A binder at this site on the polymerase beta nucleotidyltransferase domain-containing protein from Ignavibacteria faced a mixed chemical problem. Exposed leucines and aromatic rings lay beside a helical stretch rich in arginine and lysine and a cluster of aspartates, and covering such charged groups costs them their hydration unless suitable partners are supplied.

The target sequence was: MNKAELKNKIVDSLKGEKEIERIIIFGSFNKSKSPNDIDIAVVQNSSDNYLTLALKYRKLIRNISKEIAVDIFPIVGKNKNSFFTSEVASGEVIYARGN

The starting binder, a nanobody of 121 residues, was: EVQLVESGGGLVQPGRSLTLSCAASGFTISNYLMTWYRQAPGKQRELVAFIQKRYGLYEDSVKGRFTISRDNAKNSIYLQMNSLRPEDTALYYCAAELRGPAYDSGEPDYWGQGTQVTVSS

This is the structural model for those sequences.
């Protein structure tokens, strides 16, 4: 599966969740010719616990995890998590709600 | 032979700290989603924390007090538990779920035997 197809499957699997505002690919995935994993930031506005959200999103993208190892990170868009700020800020937005 | 062995539990007073360890053998933890769970008497097992690369994610009641970490050289994960409360009393389990391309079931593949943490005045 090529990178574009993988990104489209990620969006299709997650966009149904109403709390999701943006989906961002970050880390080395786009810079590597043969990436070993994919790092996904999910910008969302839920009041749910980050752990609960991470598990929910991992279950939703399980078919992608069969293709490539996935790390998925829920973040709050309004307050932006500081420890991810530079990596996520330079990432690729593959989905934005309200376009 | 896959094994996960927890250690570091004990009886402590509220406000004290403990460090739990989970040593893995028979597999390399970097290929797995490594997780801590806990089960209090009469309650459902609940997920406490898991780690992706170097970033921990936490259940709300422990966030800011507990820190999960990974040492790939020792093939181990840890749970640093600070400011312990009586409600943290539980059997704590280490768990592993393969995160690689062929096997991501959404449920842990391997479980440890657990280590008891009791927080009591």
């Amino acid at each position: 599966m090529n990178k574009a197809e993988l990104k489209n499957k990620i969006v299709d699997s997650l966009k149904g969740e109403k709390e999701i505002e943006r989906i961002i690919i970050f880390g080395s995935f786009n810079k590597s010719k043969s990436p070993n994993d994919i790092d996904i930031a999910v910008v969302q506005n839920s009041s749910d616990n980050y752990l609960t959200l991470a598990l929910k999103y991992r279950k939703l993208i399980r078919n992608i995890s069969k293709e490539i190892a996935v790390d998925i990170f829920p973040i709050v868009g309004k307050n932006k998590n500081s420890f991810f700020t530079s990596e996520v800020a330079s990432g690729e937005v593959i989905y934005a709600r309200g376009n | 032979e896959v094994q996960l062995v927890e250690s570091g539990g004990g009886l402590v007073q509220p406000g004290r700290s403990l460090t739990l360890s989970c040593a893995a053998s028979g597999f390399t933890i970097s290929n797995y989603l490594m997780t801590w769970y806990r089960q209090a008497p009469g309650k459902q097992r609940e997920l406490v924390a898991f780690i992706q690369k170097r970033y921990g994610l936490y259940e709300d009641s422990v966030k800011g007090r507990f820190t999960i970490s990974r040492d790939n050289a020792k093939n181990s994960i840890y749970l640093q538990m600070n400011s312990l409360r009586p409600e943290d009393t539980a059997l704590y389990y280490c768990a592993a779920e393969l995160r690689g391309p062929a096997y991501d079931s959404g449920e842990p593949d391997y479980w440890g035997q657990g280590t008891q943490v009791t927080v009591s005045s």

Residues were numbered sequentially along each chain, without an antibody scheme. Each round made two mutations in the binding loops (CDRs) of the running best. All structures and changes in binding were predicted by computation, and none was confirmed by measurement.

The first round combined Phe50Leu and Gln52Ala in CDR2. Phe50 had rested on target Leu51, Ala54 and Leu55, while Gln52 had lain against target Asp71 and Phe73 and hydrogen-bonded to the Ile72 backbone. Set against the starting design, the variant was predicted to bind far more weakly. No reliable complex emerged, perhaps because the smaller side chains gave up both nonpolar surface and a hydrogen bond.

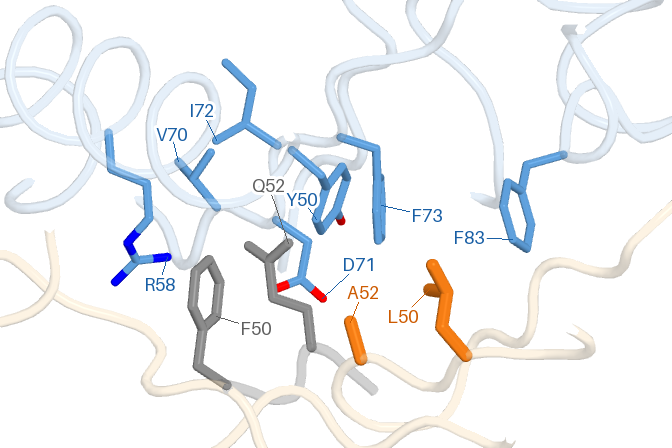
Phe50Leu and Gln52Ala near target Asp71, Ile72 and Phe73, with old side chains gray, new ones orange and target residues blue. Each close-up shows one of several predicted models, with close polar atoms joined by dashes; the discussion ignores those that don't recur across predictions.

The second round introduced Leu57Ala in CDR2 and Gly106Asp in CDR3. Leu57 had grazed target Tyr50, Leu51, Ala54 and Pro74, and Gly106 had just reached target Arg62. Modelled binding was stronger, and this variant became the running best. Ala57 settled on target Tyr50, and Asp106 formed salt bridges with target Lys59 and Arg62, while binder Arg99, Pro101 and Ser105 gained contacts. Charge pairing, a closer CDR2 fit or both may have helped.

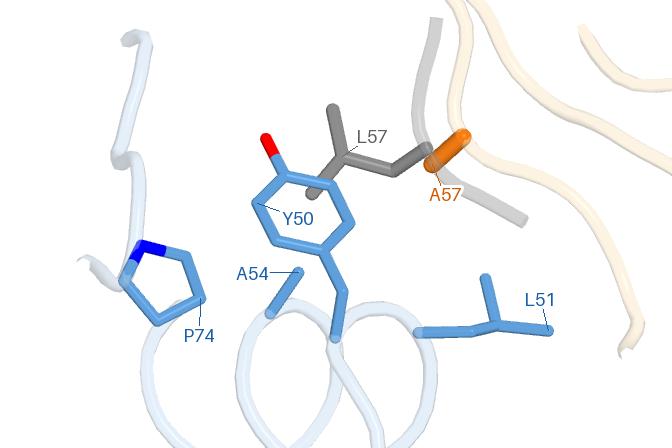
Leu57Ala among target Tyr50, Leu51, Ala54 and Pro74.

Lys53Thr and Glu97Gln came next. Lys53 in CDR2 had formed salt bridges with target Asp37, Asp39 and Asp71, and Glu97 in CDR3 with target Arg62. With these mutations, the complex was expected to be far less stable. The binder could not be placed with confidence, plausibly because the aspartate cluster had lost a counter-charge, although the two changes were not separated.

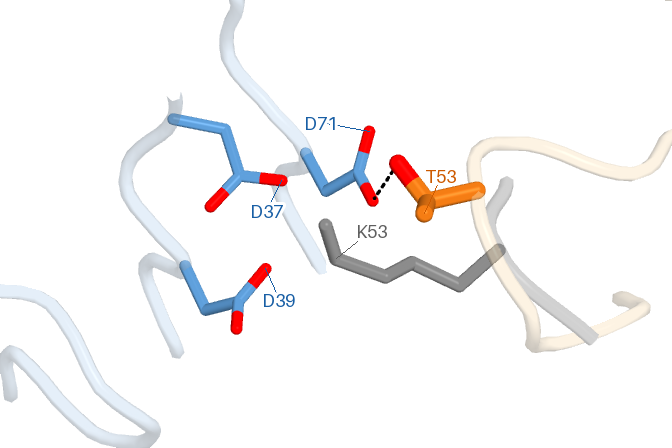
Lys53Thr beside target Asp37, Asp39 and Asp71.

The fourth round paired Glu97Ile with Gly100Arg in CDR3, replacing the same partner of target Arg62 and a glycine that had skimmed target Ser65 and Lys66. Once mutated, the binder was predicted to hold the target more tightly, and both changes were carried forward. Ile97 only brushed target Arg58, whereas Arg100 hydrogen-bonded to the backbone of target Lys66 and Glu67 and lay along Ile68 and Ala69. These contacts probably outweighed the lost salt bridge and the hydrogen bonds lost from binder Gln52 to target Arg58 and from binder Ser105 to target Arg62.

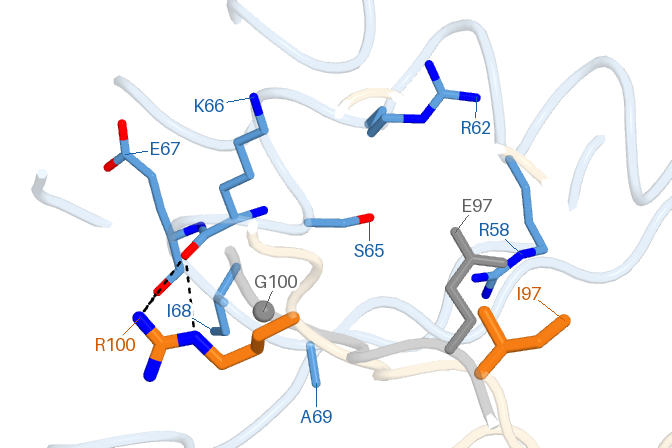
Glu97Ile and Gly100Arg with target Arg58, Arg62 and Ser65 through Ala69.

In the fifth round, Arg100Met replaced that arginine, and Ala102Tyr enlarged a residue in faint contact with target Lys66. According to the prediction, the variant bound far worse than the running best. Met100 only grazed target Ser65 and Lys66, and Tyr102 found no lasting partner. Methionine's side chain cannot donate hydrogen bonds, which may account for part of the loss.

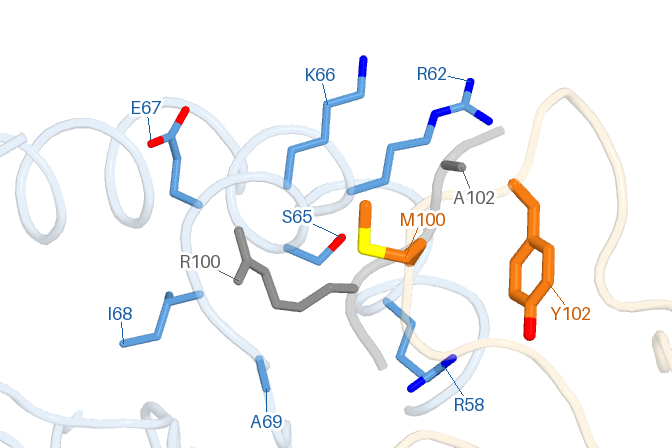
Arg100Met and Ala102Tyr near target Ser65 through Ala69.

The sixth round tested Tyr103Asn and Ser105Pro. Both original residues had lightly touched target Arg62, and Tyr103 also Lys66. Compared with the running best, the variant had weaker predicted binding. The new residues stayed peripheral, but binder Asp104 lost a salt bridge to target Lys66, and binder Glu59 lost contact with target Leu51. Proline restricts the backbone and may have reshaped CDR3.

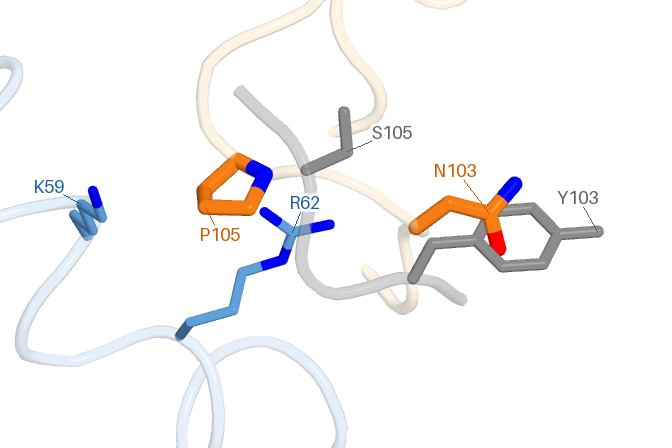
Tyr103Asn and Ser105Pro with target Lys59 and Arg62.

Arg100Glu and Ser105Leu followed, altering the arginine that lay along target Lys66 through Ala69 and the serine near target Arg62. The computed association was much weaker than in the running best, and no dependable arrangement was found. A carboxylate cannot donate hydrogen bonds to backbone carbonyls and might also have been repelled by target Glu67.

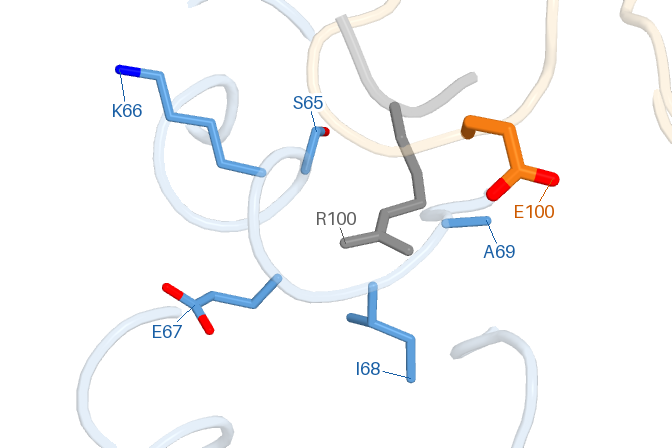
Arg100Glu alongside target Ser65 through Ala69.

The eighth round made Ala102Lys and Tyr103Ala. Both old residues had been at the edge of target Lys66, with Tyr103 also near Arg62. With this pair, the complex was predicted to be more stable, and the variant became the running best. The new residues made the same marginal contacts, and binder Asp104 ceased to rest on target Arg62, so the contacts did not explain the gain.

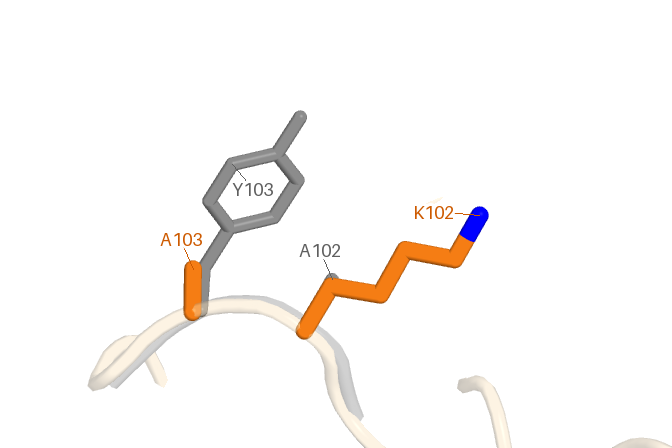
Ala102Lys and Tyr103Ala, with no target residue near enough to be drawn.

The ninth round combined Tyr55Leu in CDR2 with Asp104Ser. Tyr55 had leaned on target Phe73, and Asp104 had paired with target Lys66. So altered, the binder held the target far more loosely in the model. Leu55 reached target Tyr50, Phe73, Phe83 and Phe84, and Ser104 made a backbone hydrogen bond with target Arg62. The wider contact apparently did not make up for losing the salt bridge, the aromatic ring or both.

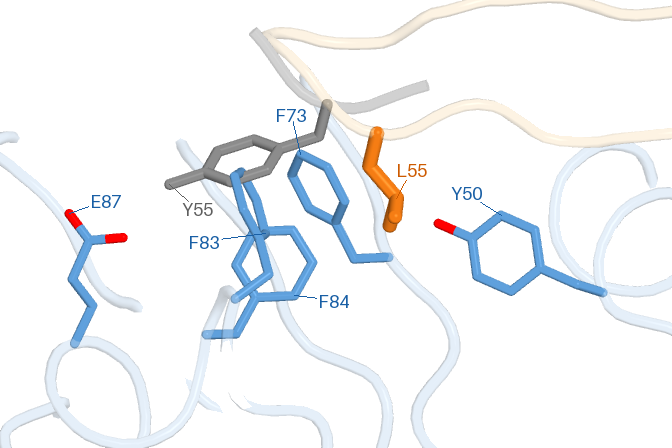
Tyr55Leu among target Tyr50, Phe73, Phe83 and Phe84.

In the tenth round, Gln52Gly removed the side chain that met target Asp71 through Phe73, and Pro101Asp replaced a ring resting on target Arg62, Ser65 and Lys66. The prediction placed binding far below that of the running best. Asp101 made a backbone-to-backbone hydrogen bond with target Ser65, but Gly52 scarcely reached the target, and binder Lys53 lost its salt bridges to target Asp39 and Asp71. Gln52 may therefore have helped to position its neighbour.

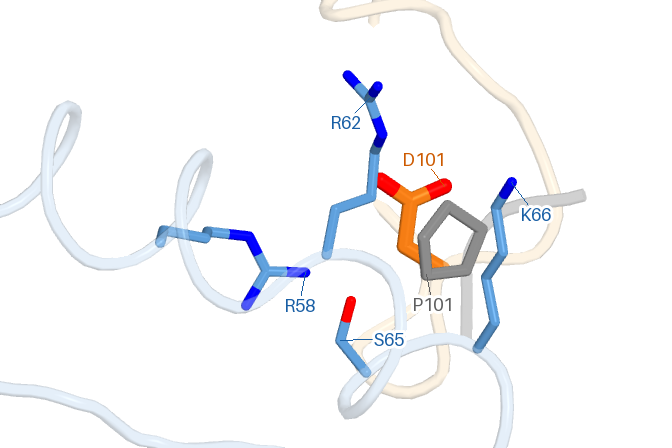
Pro101Asp near target Arg62, Ser65 and Lys66.

The eleventh round changed the same glutamine through Gln52His, together with Arg99Phe. Arg99 had bridged target Asp37 and Asp71 and touched Ala69. Relative to the running best, predicted binding was far weaker. The variant had no well-defined placement, possibly because phenylalanine offered the aspartates no charge and histidine mimicked glutamine poorly.

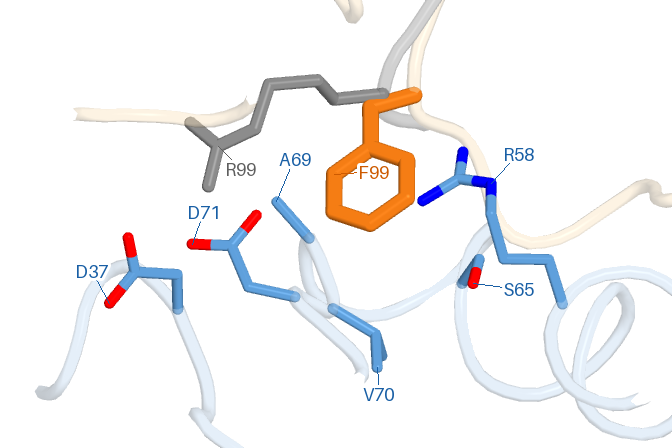
Arg99Phe, laid onto the earlier design's pose, near target Asp37, Ala69 and Asp71.

The twelfth round joined Arg100Lys to Pro101Asp. In the running best, Arg100 lay on target Ile68 and Ala69, its backbone hydrogen bonds no longer evident, and Pro101 lay on the basic helix. The modelled interaction was weaker in this variant. Lys100 kept the packing and Asp101 again bonded to the backbone of target Ser65, but binder Asp104 lost its salt bridge to target Lys66, suggesting a shift in the loop.

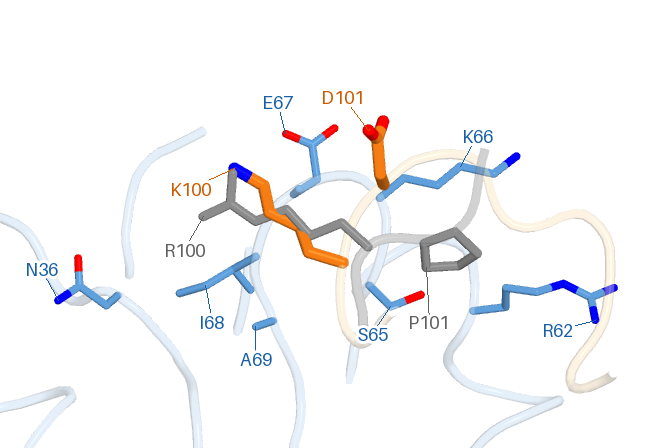
Arg100Lys and Pro101Asp with target Arg62 and Ser65 through Ala69.

Arg99Tyr and Asp106Tyr were examined next. Arg99 had paired with target Asp37 and Asp71, while Asp106 had paired with target Arg62 and rested on Lys59. With both tyrosines present, the complex was expected to be much less stable. No trustworthy structure resulted, consistent with the removal of complementary charge at two separate patches.

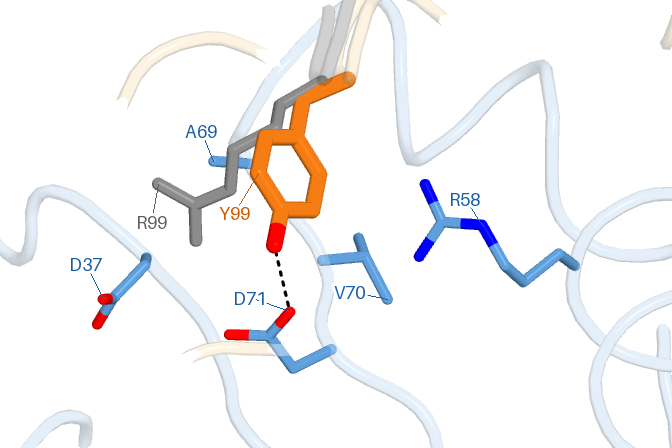
Arg99Tyr near target Asp37, Ala69 and Asp71.

The fourteenth round introduced Leu33Glu in CDR1 and Asp104Glu. Leu33 had lain against target Arg58, and Asp104 had bridged to target Lys66. After these changes, the predicted hold on the target was far looser. Glu33 gained a salt bridge with target Arg58, but Glu104 merely brushed target Arg62, and binder Leu47 lost contact with target Leu55. The new ion pair may not have repaid these losses and the cost of dehydrating a carboxylate.

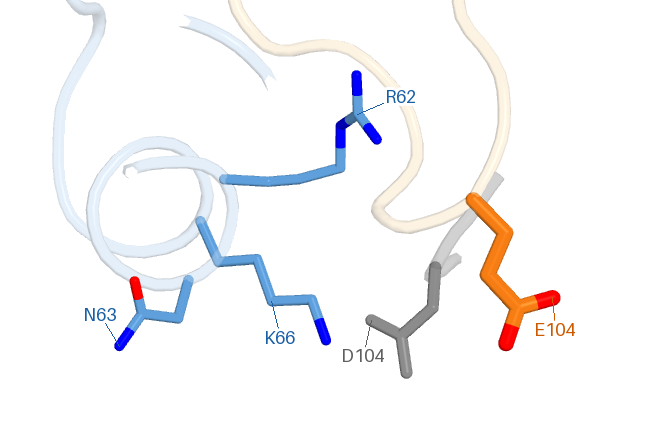
Asp104Glu beside target Arg62, Asn63 and Lys66.

The fifteenth round made Tyr55Arg and Ala57Leu, at positions that had contacted target Phe73 and Tyr50, respectively. By the prediction, the variant bound much worse than the running best. Arg55 spread across target Phe73, Phe83 and Phe84, while Leu57 only skimmed target Tyr50, Leu51 and Ala54. A charge among nonpolar rings and extra bulk at position 57 were both plausible penalties.

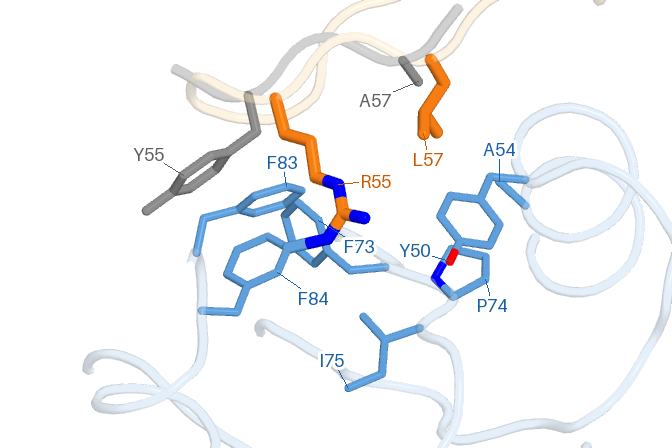
Tyr55Arg and Ala57Leu among target Tyr50, Phe73, Phe83 and Phe84.

In the sixteenth round, Arg100Asp and Asp104Asn replaced the residue lying on target Ile68 and Ala69 and the partner of target Lys66. Against the running best, computed binding was far weaker, and the binder's position was uncertain. Aspartate lacks arginine's reach and asparagine cannot form a salt bridge, so either could have contributed.

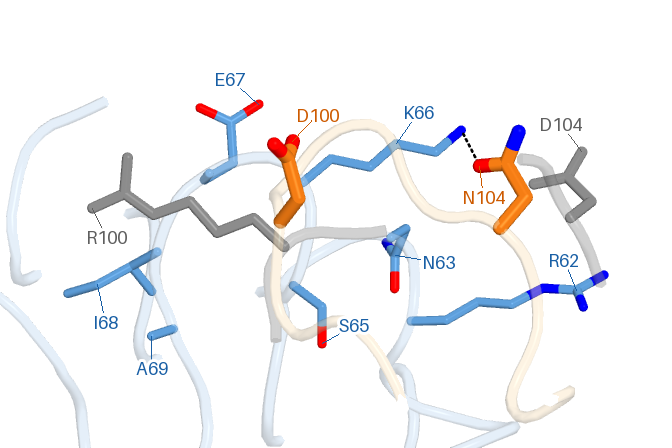
Arg100Asp and Asp104Asn with target Arg62, Lys66, Ile68 and Ala69.

Gln52Phe and Lys102Phe followed. Gln52 had hydrogen-bonded to the backbone of target Ile72, whereas Lys102 had hardly met target Lys66. In this variant, the association was predicted to be much weaker. No convincing complex was obtained, perhaps because a bulky ring at position 52 could neither fit against the target strand nor bond to it.

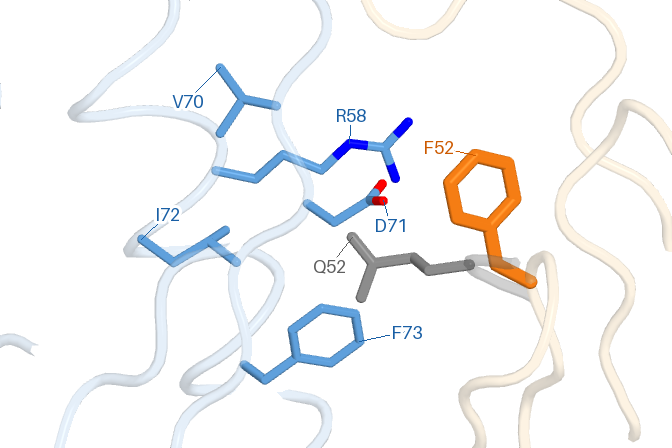
Gln52Phe near target Arg58 and Val70 through Phe73.

The eighteenth round paired Tyr58Asn in CDR2 with Arg100Lys. Tyr58 had grazed target Leu51, and Arg100 had covered target Ile68 and Ala69. Given these mutations, the modelled complex was far less stable. Asn58 remained marginal, Lys100 lay along target Glu67 through Ala69, and contacts were gained elsewhere, leaving the decline unexplained. Both Lys100 variants fared worse, hinting that charge alone did not replace arginine, though each carried another mutation.

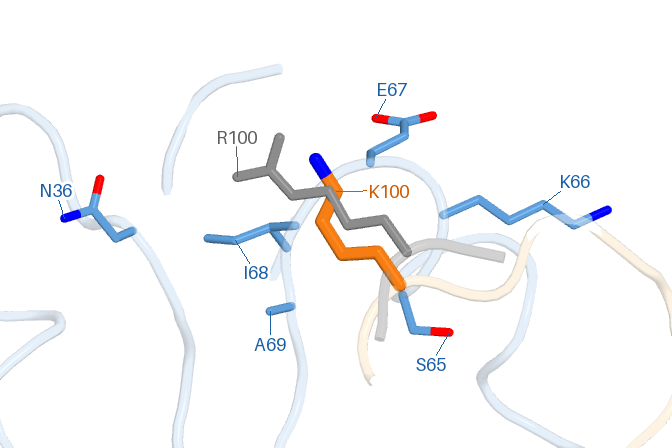
Arg100Lys alongside target Asn36 and Ser65 through Ala69.

The nineteenth round tested Arg99Thr and Asp104Gln. Arg99 had formed salt bridges with target Asp37 and Asp71, and Asp104 with target Lys66. With both neutralized, the binder was expected to hold the target far more loosely. It could not be reliably positioned, probably because CDR3 had lost ion pairs with both the acidic and the basic patch.

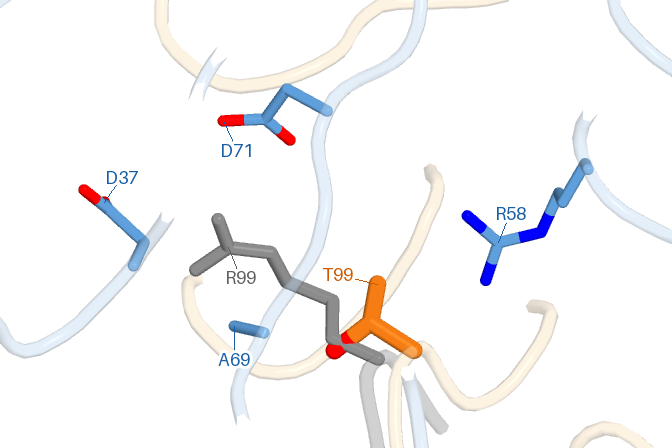
Arg99Thr near target Asp37, Arg58, Ala69 and Asp71.

The best design overall was that of the eighth round, carrying Leu57Ala, Glu97Ile, Gly100Arg, Ala102Lys, Tyr103Ala and Gly106Asp. It was predicted to bind far better than the starting design, and its interface was modelled with confidence.

Its sequence was: EVQLVESGGGLVQPGRSLTLSCAASGFTISNYLMTWYRQAPGKQRELVAFIQKRYGAYEDSVKGRFTISRDNAKNSIYLQMNSLRPEDTALYYCAAILRRPKADSDEPDYWGQGTQVTVSS

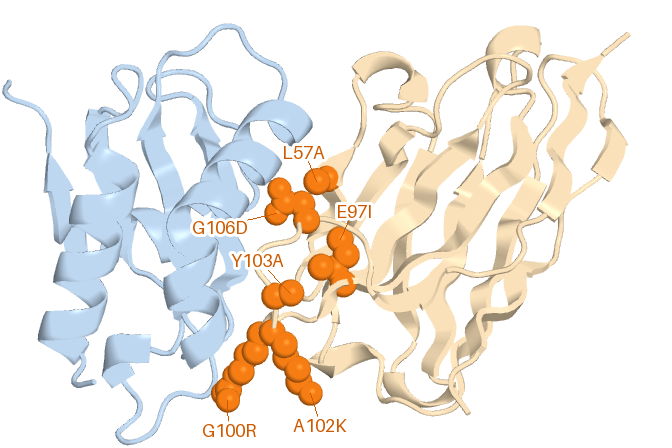
The whole final complex, with the target pale blue, the binder pale orange and side chains that differ from the start as orange spheres.

Taken together, the predictions favored a binder that matched each patch of the target in turn. Positive side chains, Lys53 and Arg99, met the target's aspartate cluster, while short acidic ones, Asp104 and Asp106, met target Lys66 and Arg62. Binder Gln52 supplied an amide to the backbone of target Ile72, and binder Arg100 a long side chain over target Ile68 and Ala69. Nonpolar contact came from binder Leu33, Leu47 and Phe50 along target Leu51 through Arg58, from the ring of binder Tyr55 on target Phe73, and from the small binder Ala57 on target Tyr50.

The predictions disfavored variants that neutralized those charges, replaced Gln52 or Arg100, lengthened Asp104, put charge at binder positions 33, 55 or 101, or placed proline at 105. Binder positions 97, 102 and 103 accepted some substitutions, and additional contacts alone did not ensure better predicted binding. Because all mutations came in pairs, these preferences for individual residues remained inferences.